Designing a minibinder against TsaE

Target, the tRNA threonylcarbamoyladenosine biosynthesis protein TsaE from Desulfobacterales: MAKTPEYRIQIDSLSAEETRKLGEIIGKGISTGLFVAMTGELGSGKTVFVQGLAAGLDVPGDAYVTSPTYTLINEYPARIRLVHCDLYRLDPDSDFEDIGIRELFTGSEVVAVEWAERLGNDLPSDRLEARFEIVNDDVRRIYLTAYGQLPTDLLTKTIQPAVPAESNRGKRKKHRG

Starting design, a 65-residue minibinder: MSEKLTEEEKEEIKEIMKEKGIRYSPTEEEENYPLLLFKGDELYYIFVNEKGEIEEIEKKKIESQ

The site comprises the target's strand from Tyr7 to Ser13, the helix carrying Glu18, Lys21, Leu22 and Ile25, and loops around Asn136 and Pro161. In the starting design, the binder's first strand pairs with the target's backbone at Gln10 and Asp12, while the binder's Lys20 forms a salt bridge with the target's Asp138. Nothing here rests on a binding experiment: structures and outcomes alike are computed. Each round makes substitutions in the best design so far and is compared with it.

Round 1. With L35K + F38N + K39E, computed binding goes down, and the starting design stays. The binder's Phe38 lies against the target's Glu18, Lys21, Leu22 and Ile25; in a shifted pose, Asn38 keeps the backbone hydrogen bond to Asp12 but reaches only Glu18 on that helix. The binder's Lys35 and Glu39 still meet the target, so lost hydrophobic cover at 38 is the likeliest cost.

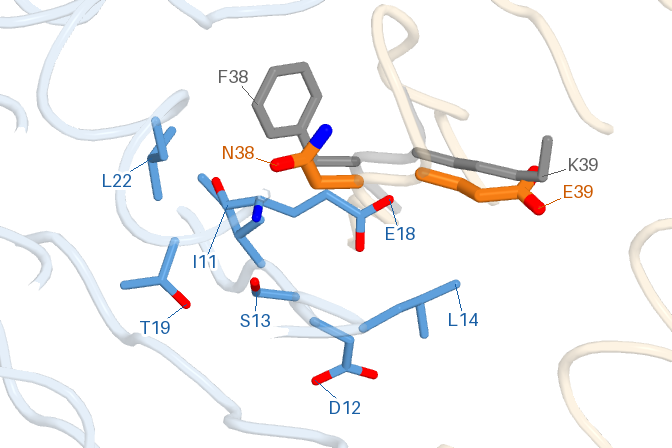
F38N and K39E near the target's Leu14, Glu18 and Leu22, with old side chains gray, new ones orange and target residues blue. Only one of the repeated predictions is pictured each time, with dashes for its possible hydrogen bonds; the description keeps to bonds found in a majority of the models.

Round 2. S2A + L36A scores far above the starting design and is carried forward. Binder position 2 makes no lasting contact either way. Ala36, on the pairing strand, keeps the backbone bonds to the target's Gln10 and Asp12 and the contact with Ile9, but gives up Ile11. The pose shifts: the binder's Leu43 now reaches Ile11, and its Arg23 backbone bonds to the target's Arg141. A smaller side chain at 36 probably lets the strand seat better, although it is not tested alone.

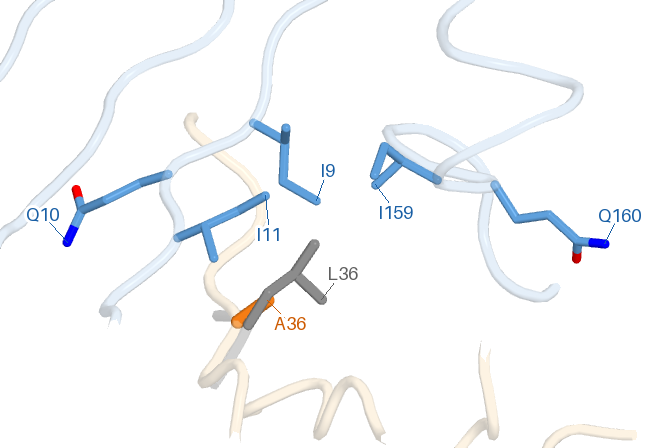
L36A beside the target's Ile9, Gln10 and Ile11.

Round 3. Y33L + P34S + F38W leaves computed binding essentially unchanged and is not kept. The binder's Leu33 covers the same target residues as the tyrosine, Ser34 adds a backbone bond to the target's Arg8, and Trp38 spans the same helical patch as the phenylalanine. A larger ring seems acceptable at 38, though gains and losses could be cancelling.

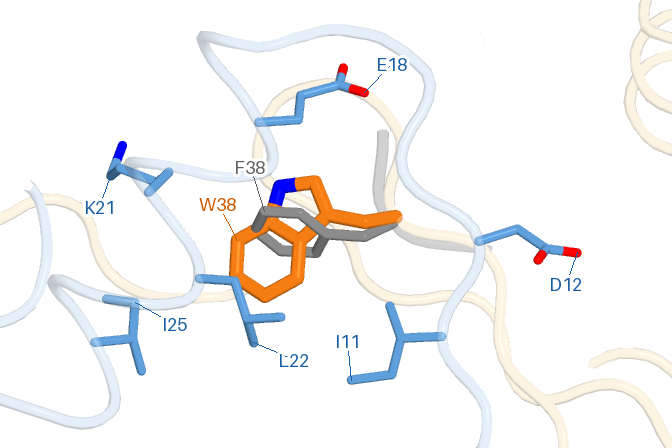
F38W against the target's Glu18, Lys21, Leu22 and Ile25.

Round 4. E29V + N32G + P34I is predicted to stabilize the complex and becomes the best design so far. The binder's Val29 and Gly32 hardly meet the target. Its Ile34 supplies the backbone NH that proline lacks, pairs with the target's Arg8 as well as Gln10, and nestles against Tyr7, Ile9 and Pro161. The binder's Glu31 also gains a backbone bond to Arg8. Since Ser34 offered the same strand pairing without an overall gain, the added hydrophobic packing may be what counts.

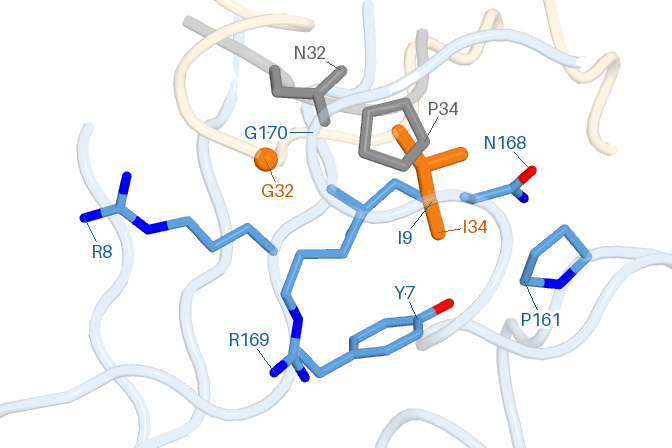
P34I and N32G near the target's Tyr7, Arg8, Ile9 and Pro161.

Round 5. Computed binding goes up with R23E + Y45F + S64L, and all three are retained. On the binder's second strand, Phe45 trades the tyrosine's hydrogen bonds to the backbone of the target's Ile159 and Gln160 for packing on Ile9 and Ile159 through Pro161. Near the binder's C-terminus, Leu64 lies along the target's Lys21, Glu24, Ile25 and Lys28, where serine only grazed Lys28. The binder's Glu23 preserves the backbone bond to the target's Arg141 and may suit its charge better. Any of these could contribute.

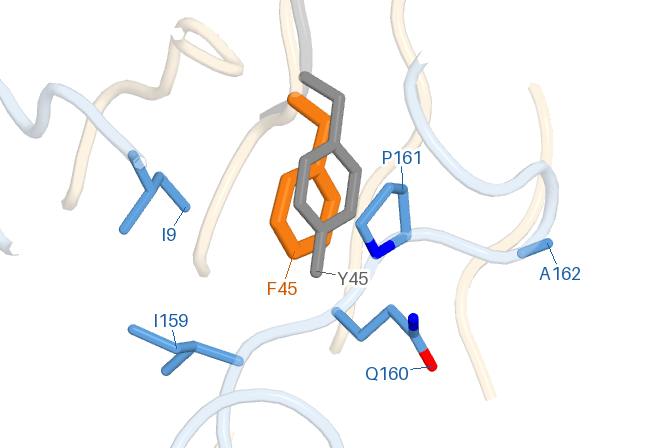
Y45F beside the target's Ile9, Ile159, Gln160 and Pro161.

Round 6. Y33W + L37K + Q65E scores far below the best design so far and is dropped. The binder's Trp33 keeps the tyrosine's packing but not its hydrogen bond to the target's Arg8. Lys37 only brushes the target's Asp12 and Leu14, on which leucine rested, and binder position 65 remains peripheral. Replacing a hydrophobic strand residue with a charged one at 37 is a plausible cause.

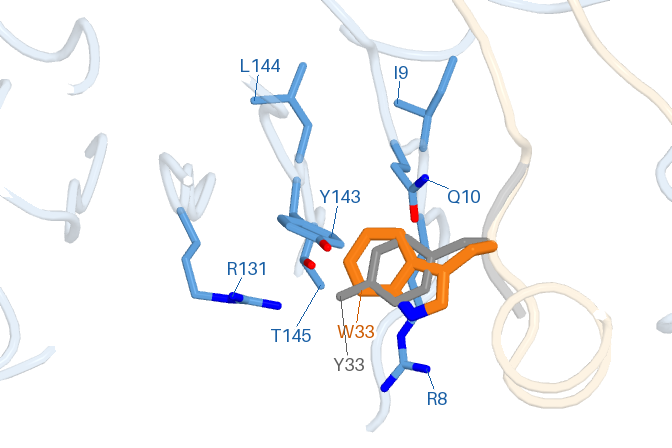
Y33W beside the target's Arg8, Gln10 and Tyr143.

Round 7. A36F + K39V + K60H is predicted to destabilize the complex severely and is set aside. No reliable pose emerges, so the new contacts cannot be read. Beforehand, the binder's Ala36 sits against the target's Ile9 and Ile11, its Lys39 against Leu14, and its Lys60 bonds to the backbone of Thr158. Given round 2, crowding at 36 is my first suspect.

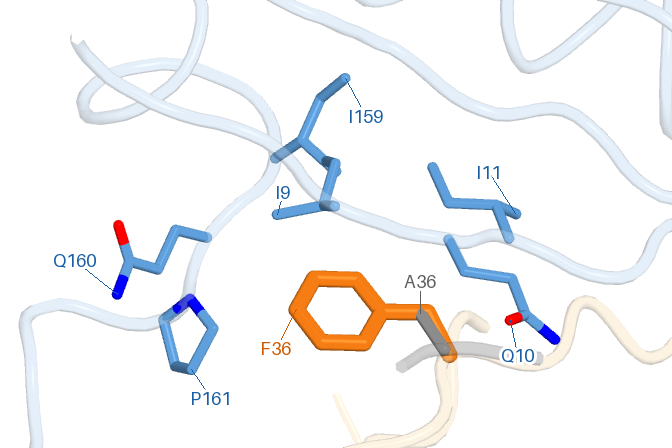
A36F with the target's Ile9, Gln10, Ile11 and Ile159.

Round 8. With K20E + I22L + L43G, computed binding goes down sharply, so none is kept. The binder's Glu20 loses the salt bridge to the target's Asp138, putting a like charge in that neighborhood, and leaves Leu14. Gly43 has no side chain to cover the target's Ile159. The binder's Leu22 stays on the target's Asp12 and swaps Val139 for Val135, seemingly the mildest of the three changes.

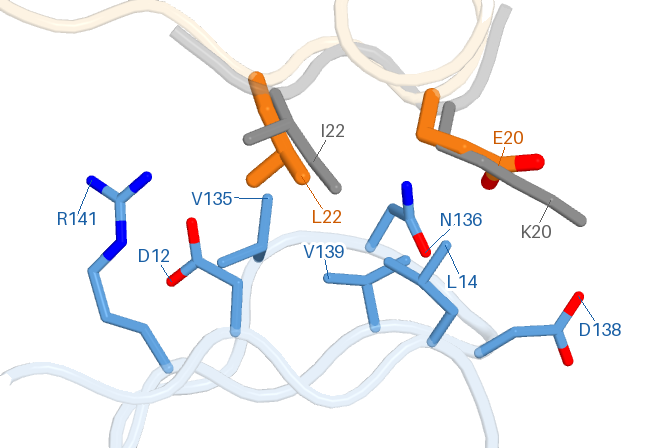
I22L and K20E near the target's Asp12, Val135, Asp138 and Val139.

Round 9. E23R + A36L, which restores two starting residues, scores far below the best design so far and is discarded. The binder's Leu36 now meets the target's Ile11, Ser13, Glu18 and Leu22 and loses its pairing with Gln10, while the binder's Ile34 pairs with Asp12. The strand has apparently slipped out of register. The binder's Arg23 loses its bond to the target's Arg141, but arginine made that bond in earlier designs, which points more toward the leucine.

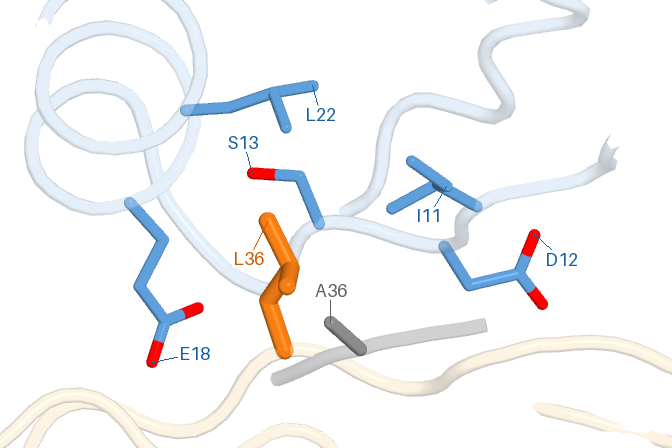
A36L near the target's Ile11, Ser13, Glu18 and Leu22, with the old binder laid onto the new pose.

Round 10. E28Y + L37K + F38L is predicted to destabilize the complex greatly and is not adopted. The binder's Tyr28 gains contact with the target's Tyr143, but Lys37 again lifts away from Asp12 and Leu14. On the target's helix, Leu38 reaches only Glu18, as asparagine did. Hydrophobicity alone thus seems insufficient at 38; the reach of a ring appears to matter.

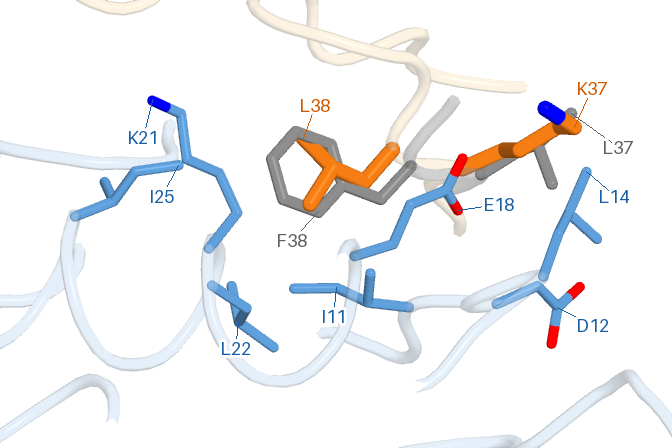
F38L and L37K near the target's Asp12, Leu14, Glu18 and Leu22.

Round 11. Computed binding goes down steeply with E31Y + A36L + F38K, and the round 5 design stays. The binder's Leu36 shows the same displaced contacts as in round 9. Lys38 loses its pairing with the target's Asp12 and leaves the hydrophobic patch for Glu17 and Glu18. The binder's Tyr31 exchanges a backbone bond to the target's Arg8 for contacts with Tyr7, Val163 and Pro164, which apparently cannot make up for the disturbed strand.

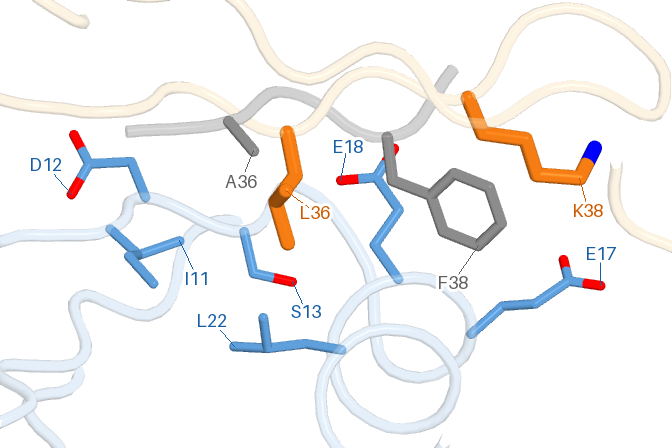
A36L and F38K near the target's Ile11, Glu17, Glu18 and Leu22, with the old binder laid onto the new pose.

Round 12. A36F + F45Y scores far below the best design so far and goes no further. The binder's Phe36 reaches the target's Pro161 but loses the backbone pairing with Gln10. Tyr45 regains a hydrogen bond to the target's Gln160 backbone while giving up Ile9 and Ile159. Tyrosine was present through the gains of rounds 2 and 4, so bulk at 36 is the likelier problem.

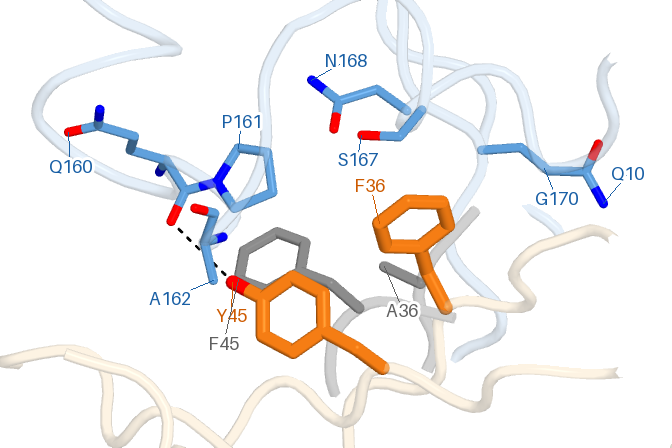
A36F and F45Y with the target's Gln10, Gln160 and Pro161.

Round 13. E23D + E28D + Y33F is predicted to destabilize the complex strongly and is left behind. The binder's Asp23 loses the backbone bond to the target's Arg141, and Asp28 has no lasting contact. Phe33 loses both the hydrogen bond to the target's Arg8 and the packing on Arg8 through Gln10 and Tyr143. Leucine held that packing without a hydroxyl, so the contacts do not explain why such conservative changes cost so much.

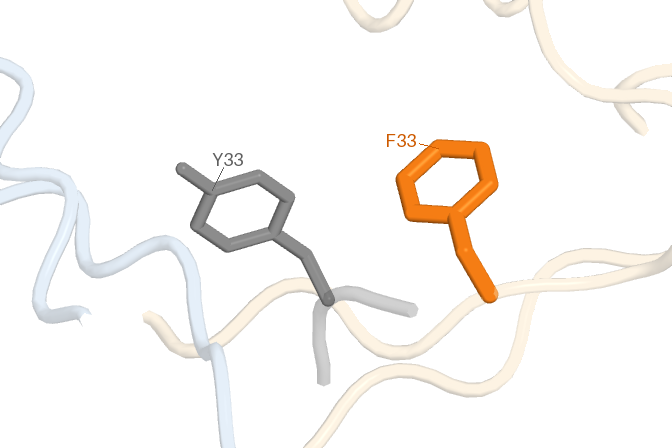
Y33F, with the old binder laid onto the new pose and no target residue near enough to draw.

Round 14. E28A + K39V + F47E scores about level with the best design so far, which remains in place. The binder's Val39 rests on the target's Leu14 as lysine did, Ala28 stays marginal, and Glu47 gives up the target's Pro161 at no evident cost. This tolerance of valine suggests that the drop in round 7 came from position 36 or 60.

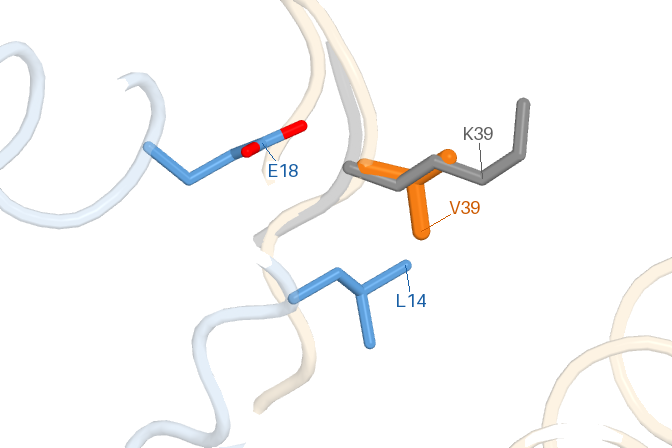
K39V beside the target's Leu14 and Glu18.

Round 15. With G21Y + I34T + L64W, computed binding goes down a long way, and the substitutions are not kept. The binder's Tyr21 only skims the target's Val135 and Asn136, and Trp64 covers the same helix residues as leucine. Thr34 loses all of isoleucine's packing and its pairing with the target's Arg8 and Gln10. Serine paired normally there, so polarity alone is no explanation; replacing the flexible Gly21 might also strain the binder's loop.

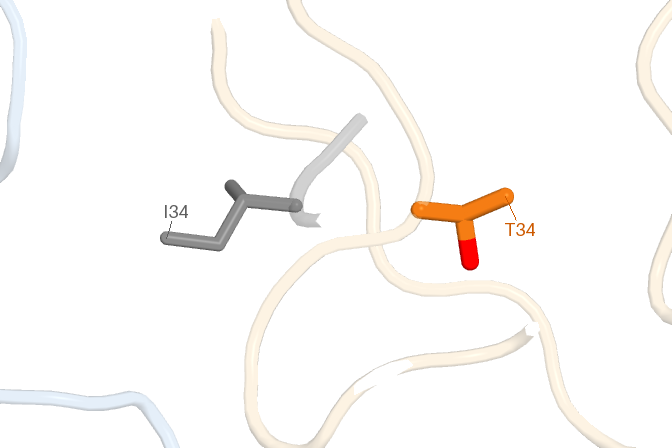
I34T, with the old binder laid onto the new pose and no target residue close enough to show.

The best design overall comes from round 5 and carries S2A + R23E + E29V + N32G + P34I + L36A + Y45F + S64L. It scores far above the start, and its interface is predicted with confidence.

Final design: MAEKLTEEEKEEIKEIMKEKGIEYSPTEVEEGYILALFKGDELYFIFVNEKGEIEEIEKKKIELQ

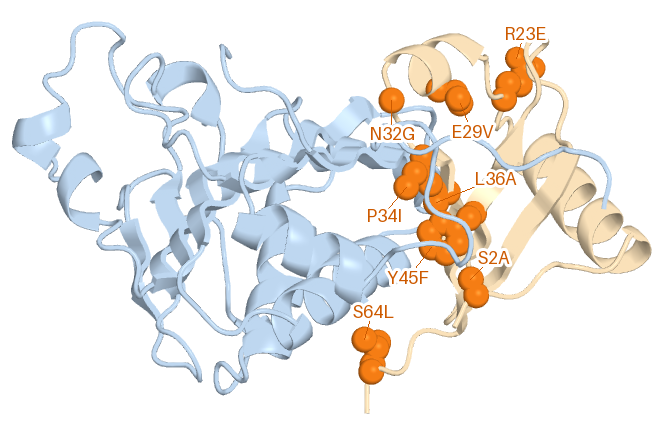
The whole final complex, with the target pale blue, the binder pale orange and side chains that differ from the start as orange spheres.

The predictions favor a binder strand that pairs with the target's Arg8, Gln10 and Asp12 through positions 34, 36 and 38. These suit, respectively, a branched hydrophobe against the target's Tyr7, Ile9 and Pro161, a small alanine against Ile9 and Ile11, and an aromatic ring across Leu22 and Ile25. Around that strand, the favored binder has Tyr33 over the target's Arg8 and Tyr143, Leu37 on Leu14, Leu43 and Phe45 against Ile159, Leu64 along the helix, and Lys20 paired with Asp138. Binder positions 39 and 47 look more permissive.

Because substitutions always came in groups, these preferences are inferences. The predictions argue most consistently against leucine or phenylalanine at binder position 36, lysine at 37 and non-aromatic residues at 38, and more tentatively against an acid at 20 or glycine at 43.